Researcher: The surface this nanobody covers lies on a DUF3325 domain-containing protein from Acetobacteraceae, and consists of two loops and the helix ends beside them.

The target sequence is: MSAFFLSALLLSVSAYIHTLSQDPAMRPANPIADQFWRGLSYLCLAGWVLIILRGFYDRHWADGLAALLGSFAVNWWFGHRGPKRTWPGISMLFGVVGLGLATYSFLYE

The starting nanobody is: QVQLVESGGGLVQPGRSLRLSCAASGYDISYALMAWYRQAPGKQRELVASILSDDTAAYADSVKGRFTISRDNGKNTVYLQMNSLKPEDTAVYYCNVKLGGYWGQGTQVTVSS

Backbone model:
Amino acid sequence: MSAFFLSALLLSVSAYIHTLSQDPAMRPANPIADQFWRGLSYLCLAGWVLIILRGFYDRHWADGLAALLGSFAVNWWFGHRGPKRTWPGISMLFGVVGLGLATYSFLYE
Amino acid sequence: QVQLVESGGGLVQPGRSLRLSCAASGYDISYALMAWYRQAPGKQRELVASILSDDTAAYADSVKGRFTISRDNGKNTVYLQMNSLKPEDTAVYYCNVKLGGYWGQGTQVTVSS
């Protein structure tokens, strides 16, 4: 799986989970972690948009479509698993790894 | 079709307890983020308590220590145990599936001497 495609999926999941952060049960207890997660999630959403746009305009359009559909599919899968207290941590991990993979894809793919 | 039916509301004296129930049909609550909201006359609806699929719960500051949210997945039902009720708790209480946007009809809770 290419860094382009994997980054799209990870950034999508990271941003999706953060949309649940409005519920207090989904927020980290540490205020510094909460602020980091919010800032990271904005970057993940922006990064995801840029990766998708790169797929449609700078790569083959099928790559962009596949990343977009894959993003919806993985978010759908997470939604069916039900939200858990581990999800903020997963979102932060996926966001950091996803941004790294997106940067790699932009520089070397 | 998804239905949420609240019950257990009523008129009680301050300091007493009530247990609200929210029976769901057409939807499996086992994997849902469930919540209780309340709306007092002339005020905006506010979150009272929420519960994740792993039973992790969070509460509004005004009800912490007095209210407890729980679920029974076998009965597909969410509960709100309300202890040490105050007149300020008077409101219509609603059950909600957060991500699905499904709401119950509400049950009136009135705390008055």

How do they meet?

Modeller: All the structures and binding effects here are calculated, not measured. Numbering is sequential along each chain, with no antibody scheme. One target stretch runs from Thr19 to Met26, the other from Gly79 to Arg85. The binder's CDR2 spans both, CDR1 touches Asp23 and Arg81, and CDR3 meets Leu20 and Asp23.

Researcher: What happens when binder leucine 52 changes to serine?

Modeller: Predicted binding is much weaker. Leu52, in CDR2, lies against the target's Ala25, Met26, Pro83, Lys84 and Arg85, bridging the two loops. With serine, no reliable binding arrangement emerges. A small polar side chain probably cannot replace that hydrocarbon surface.

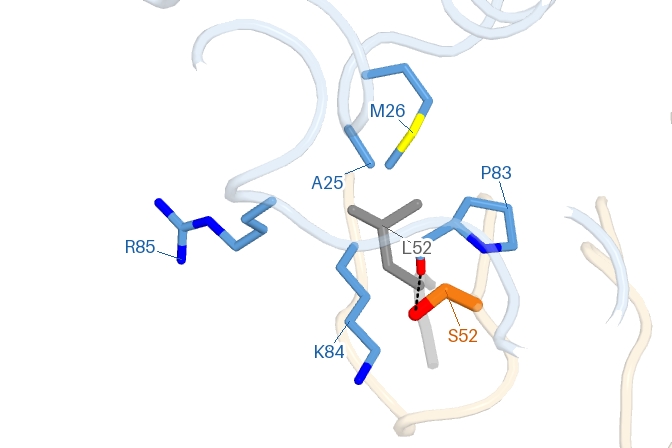
Leucine 52 to serine near target Ala25, Met26 and Pro83 to Arg85, with the old side chain gray, the new one orange and the target's residues blue. These views use one predicted model apiece and draw its polar contacts as dashes; the description keeps to bonds found in a majority of the models.

Researcher: And alanine 57 to threonine, also in CDR2?

Modeller: Computed binding is essentially unchanged. Ala57 has no consistent contact with the target, and threonine only grazes the target's Ala25, so the position seems peripheral. The starting design remains the parent sequence, the best so far and the basis for each new variant.

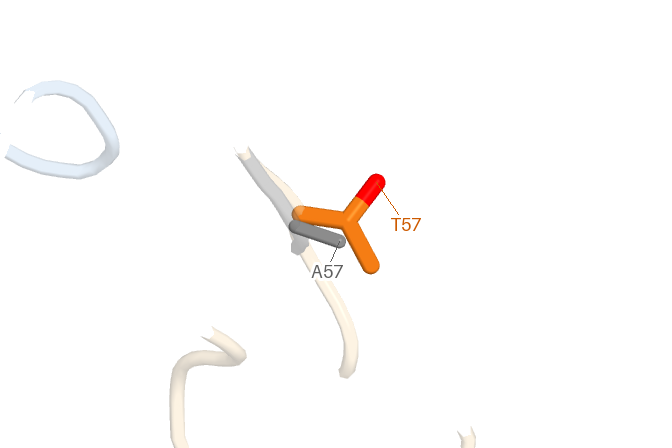
Alanine 57 to threonine, with no target residue close enough to be drawn.

Researcher: What about leucine 33 to tryptophan together with serine 50 to proline?

Modeller: The modelled interface deteriorates severely. In the parent, Leu33 in CDR1 rests against the target's Asp23, and Ser50 in CDR2 hydrogen-bonds to it. The variant cannot be placed with confidence. Tryptophan may crowd the site, and proline has no hydroxyl to offer, but their effects cannot be separated.

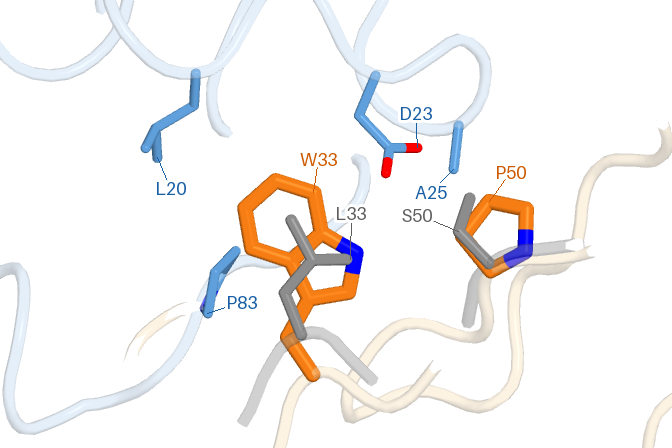
Leucine 33 to tryptophan and serine 50 to proline, with target Leu20, Asp23, Ala25 and Pro83.

Researcher: How does leucine 52 to aspartate fare?

Modeller: It is expected to reduce affinity greatly, and it leaves no dependable model of the complex. A negative charge might seem suited to the target's Lys84 and Arg85, but leucine also covers Ala25, Met26 and Pro83. Putting a carboxylate against those nonpolar residues is probably costly.

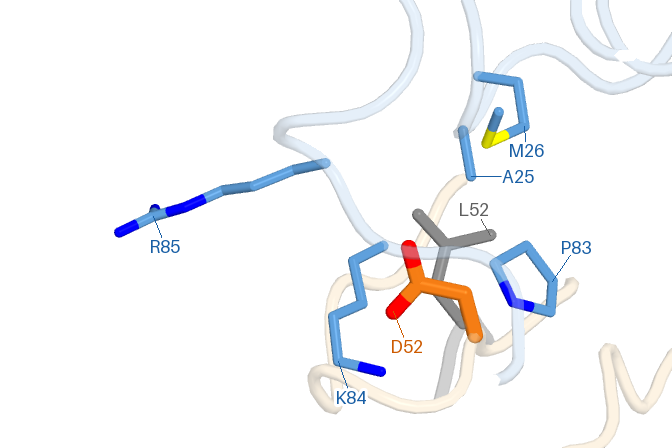
Leucine 52 to aspartate, with target Ala25, Met26, Pro83, Lys84 and Arg85.

Researcher: In CDR1, what does tyrosine 31 to tryptophan do?

Modeller: Computed binding goes down. Tyrosine leans on the target's Arg81, and tryptophan keeps that contact while also reaching Gly82. The contacts do not explain the loss, but they show that touching more of the target need not help.

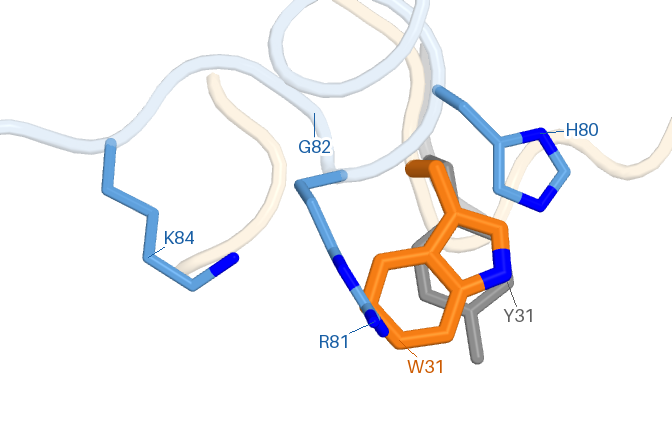
Tyrosine 31 to tryptophan, with target His80, Arg81, Gly82 and Lys84.

Researcher: Suppose we pair tyrosine 31 to threonine with leucine 33 to isoleucine?

Modeller: Predicted binding is stronger. Threonine still meets the target's Arg81, so that contact needs no aromatic ring. Isoleucine keeps leucine's contact with target Asp23 and adds Pro83, perhaps because its branching fits better between the loops. Either change could be responsible, and both enter the parent sequence.

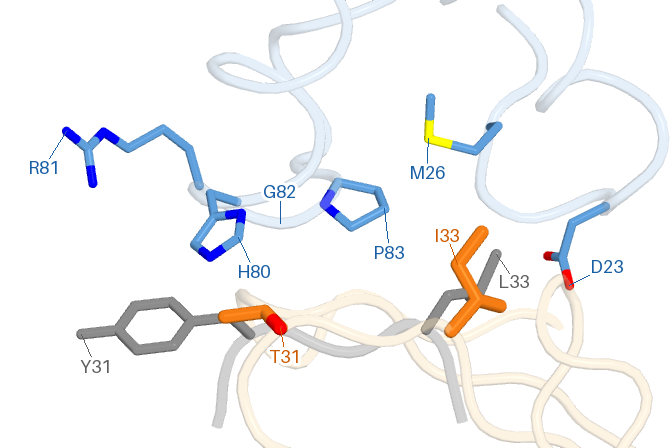
Tyrosine 31 to threonine and leucine 33 to isoleucine, with target Asp23, Met26 and His80 to Pro83.

Researcher: What comes of threonine 56 to tyrosine, in CDR2?

Modeller: The modelled interface improves. Threonine touches only the target's Arg85, whereas tyrosine reaches Ala25 as well. An aromatic ring can lie along an arginine side chain, and here it plausibly adds another bridge between the loops. Tyr56 is carried forward.

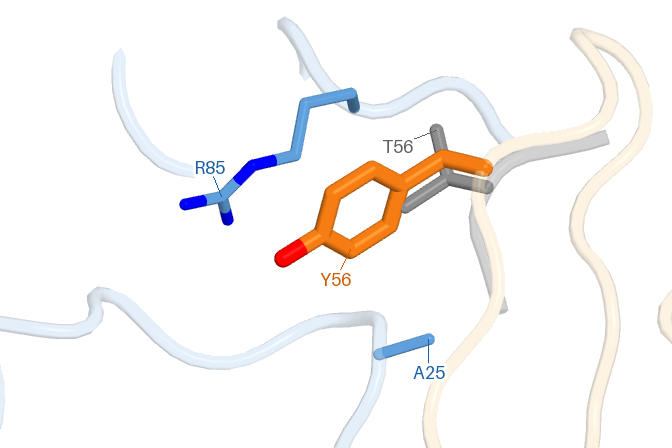
Threonine 56 to tyrosine, with target Ala25 and Arg85.

Researcher: With that parent, what about leucine 52 to glutamine?

Modeller: Computed binding goes down sharply. Leucine now sits against the target's Ala25, Met26, Lys84 and Arg85, while the glutamine variant has no trustworthy fit. Glutamine is uncharged and close to leucine in size, which suggests that nonpolar character and shape matter here.

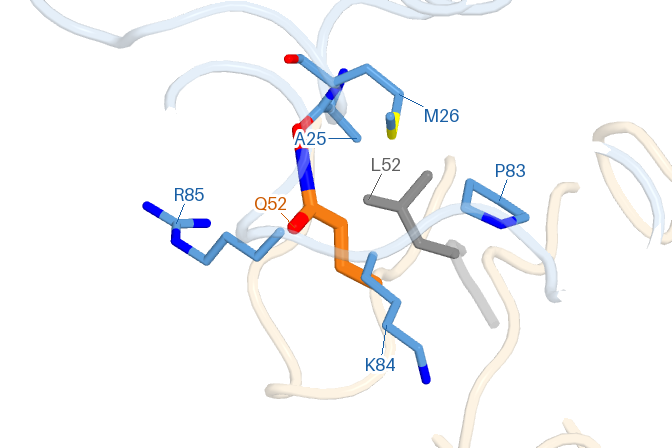
Leucine 52 to glutamine, with target Ala25, Met26, Pro83, Lys84 and Arg85.

Researcher: And its neighbour, serine 53 to proline?

Modeller: That is expected to reduce affinity. Ser53 hydrogen-bonds to the backbone of the target's Gly82 and Pro83, and its own backbone also bonds to Pro83. Proline still touches both residues but loses the hydrogen bonds. It has neither a hydroxyl nor a backbone NH, which probably accounts for the drop.

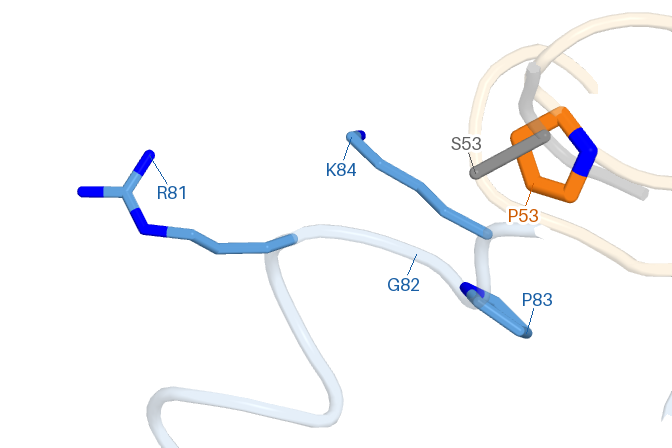
Serine 53 to proline, with target Arg81, Gly82, Pro83 and Lys84.

Researcher: What if threonine 31 to tryptophan accompanies serine 53 to proline?

Modeller: Predicted binding is far weaker. The parent's Thr31 and Ser53 hold the target from Arg81 to Pro83, and this variant finds no convincing position. Proline alone leaves the complex recognisable, so tryptophan appears to add to the damage, consistent with its earlier showing against tyrosine.

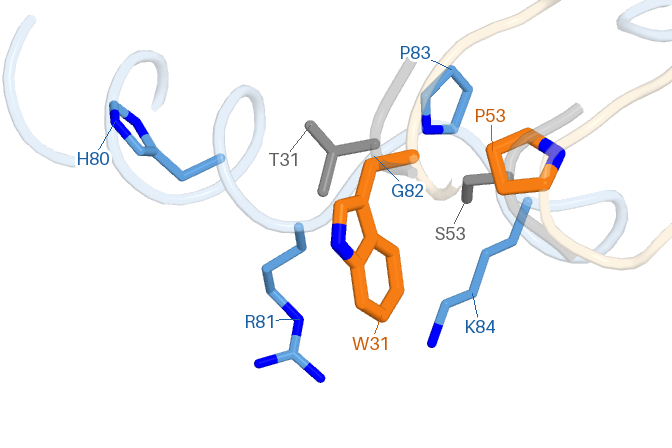
Serine 53 to proline and threonine 31 to tryptophan, with target His80 to Lys84.

Researcher: How does the target take serine 50 to methionine?

Modeller: The modelled interface deteriorates badly, and the binder's placement becomes uncertain. Methionine cannot reproduce serine's hydrogen bond to the target's Asp23, and it is much longer. A small hydrogen-bond donor seems to suit this spot.

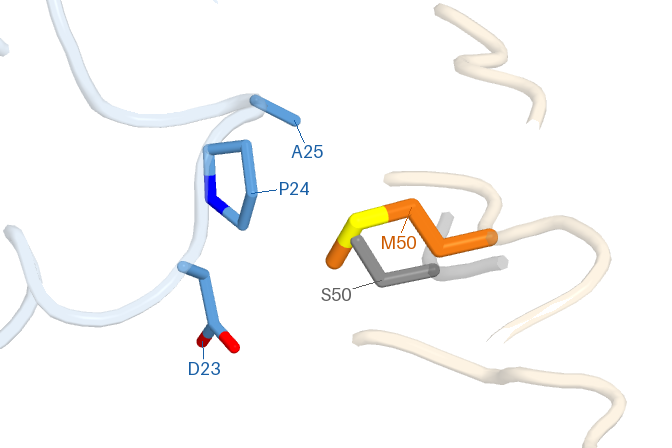
Serine 50 to methionine, with target Asp23, Pro24 and Ala25.

Researcher: In CDR3, what is the effect of lysine 98 to histidine?

Modeller: Computed binding goes up. Lysine forms a salt bridge with the target's Asp23. Histidine stays against that residue and hydrogen-bonds to it instead, while binder Leu99 gains contact with target Gln22. The shorter, stiffer side chain may let CDR3 settle more snugly, outweighing the lost charge pair. His98 joins the parent sequence.

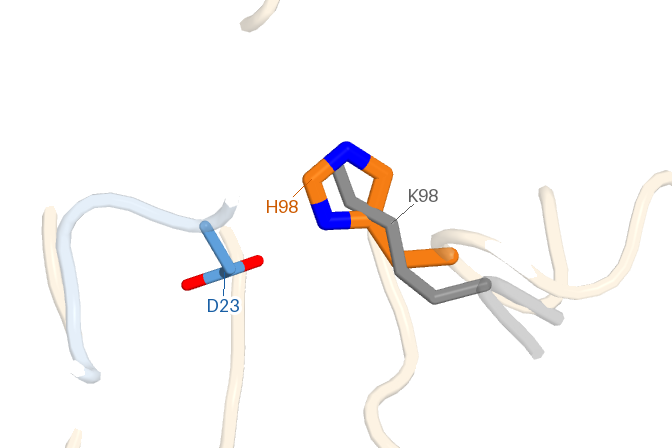
Lysine 98 to histidine, with target Asp23.

Researcher: And isoleucine 33 to histidine?

Modeller: Predicted binding is much weaker. Histidine keeps isoleucine's contacts with the target's Asp23 and Pro83, and adds a hydrogen bond to Asp23. Binder Leu52 and Leu99 gain contact with Pro83, and Ser53 bonds to target Lys84. However, binder His98 loses its bond to Asp23, Thr31 leaves target Arg81, and Ser53 no longer nestles against Pro83. The new histidine may compete for Asp23 and unsettle its neighbours.

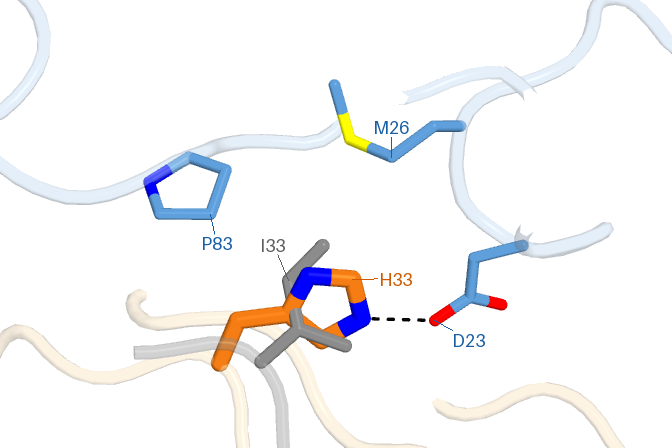
Isoleucine 33 to histidine, with target Asp23, Met26 and Pro83.

Researcher: What follows from leucine 52 to glycine?

Modeller: Computed binding goes down steeply, with no credible arrangement of the two chains. Glycine leaves no side chain to cover the target's Ala25, Met26, Lys84 and Arg85, and may loosen CDR2. Like serine, aspartate and glutamine, it lacks leucine's nonpolar bulk.

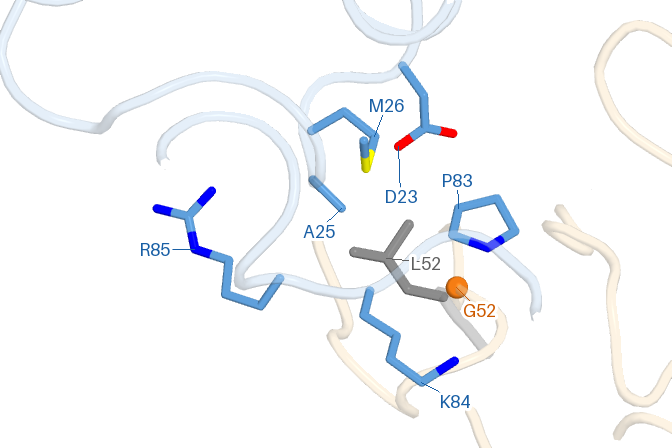
Leucine 52 to glycine, with target Asp23, Ala25, Met26 and Pro83 to Arg85.

Researcher: What about aspartate 54 to glutamate with alanine 58 to glycine?

Modeller: The pair is expected to reduce affinity substantially. In CDR2, Asp54 touches the target's Lys84 and hydrogen-bonds to the backbone of Arg85, while Ala58 rests on target Pro24 and Ala25. The variant has no well-defined docking position. Glutamate may overreach the hydrogen bond, and glycine removes a methyl contact, but the cost cannot be assigned to either.

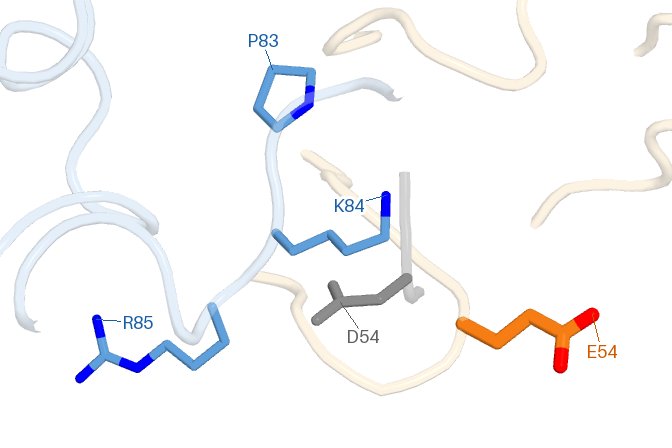
Aspartate 54 to glutamate, with target Pro83, Lys84 and Arg85.

Researcher: How does serine 53 to phenylalanine turn out?

Modeller: The modelled interface deteriorates drastically, leaving no reliable complex. Like proline, phenylalanine lacks a hydroxyl for the target backbone at Gly82 and Pro83. Its large ring may also clash with that loop, which would explain why it fares worse than proline.

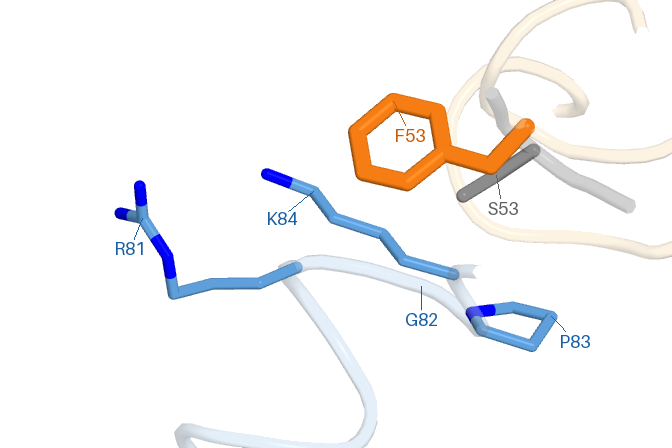
Serine 53 to phenylalanine, with target Arg81, Gly82, Pro83 and Lys84.

Researcher: And alanine 58 to proline with leucine 99 to arginine?

Modeller: Predicted binding is far weaker. Proline keeps the target's Ala25 but loses Pro24. In CDR3, arginine keeps target Leu20 and hydrogen-bonds to Thr19, but gives up Gln22. Binder Ile33 gains target Met26, and His98 gains Gln22. Meanwhile, binder Thr31 leaves Arg81, Tyr56 leaves Ala25, and His98 loses its bond to Asp23. The whole binder seems to shift, and either change could be the cause.

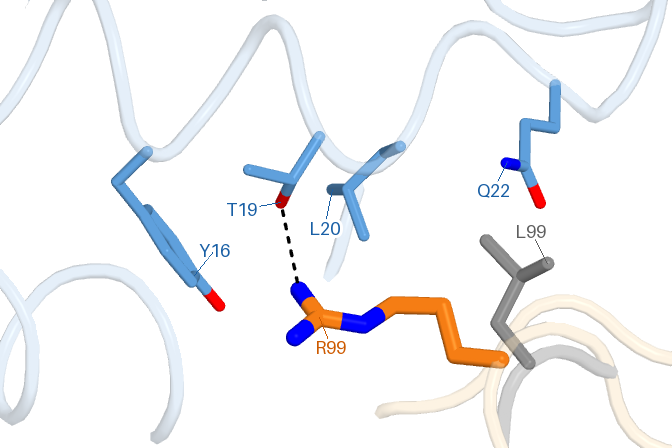
Leucine 99 to arginine, with target Tyr16, Thr19, Leu20 and Gln22.

Researcher: Which design is best overall?

Modeller: The one combining tyrosine 31 to threonine, leucine 33 to isoleucine, threonine 56 to tyrosine and lysine 98 to histidine. Its predicted binding is far stronger than the starting design's, and its interface is modelled with confidence.

Its sequence is: QVQLVESGGGLVQPGRSLRLSCAASGYDISTAIMAWYRQAPGKQRELVASILSDDYAAYADSVKGRFTISRDNGKNTVYLQMNSLKPEDTAVYYCNVHLGGYWGQGTQVTVSS

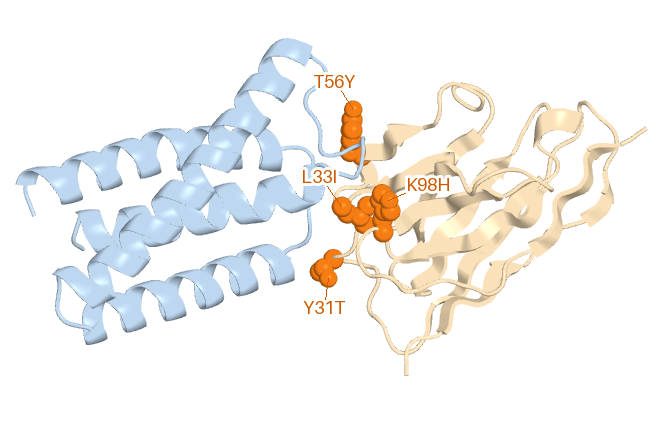
The whole final complex, with the target pale blue, the binder pale orange and the side chains that differ from the start as orange spheres.

Researcher: So what does this target want from a binder?

Modeller: The predictions favor a binder that ties the two loops together. Nonpolar Leu52 bridges them, and aromatic Tyr56 spans the target's Ala25 and Arg85. Around target Asp23, they favor small Ser50 and compact His98 as hydrogen-bond partners, with aliphatic Ile33 alongside, reaching Pro83. The target backbone from Gly82 to Arg85 suits short polar side chains, the binder's Ser53 and Asp54.

At the edges, binder Thr31 meets His80 and Arg81, Ala58 and framework Leu47 cover Pro24, and Leu99 lies on Leu20 and Gln22. The evidence for Asp54, Ala58 and Leu99 comes only from paired changes, as does the gain from Thr31 and Ile33, and Leu47 is untested.

The predictions argue against polar residues or glycine at binder position 52, replacing the serines at 50 and 53 with nonpolar residues, tryptophan at 31 and histidine at 33. They favor a new contact mainly when the existing hydrogen bonds and packing survive it.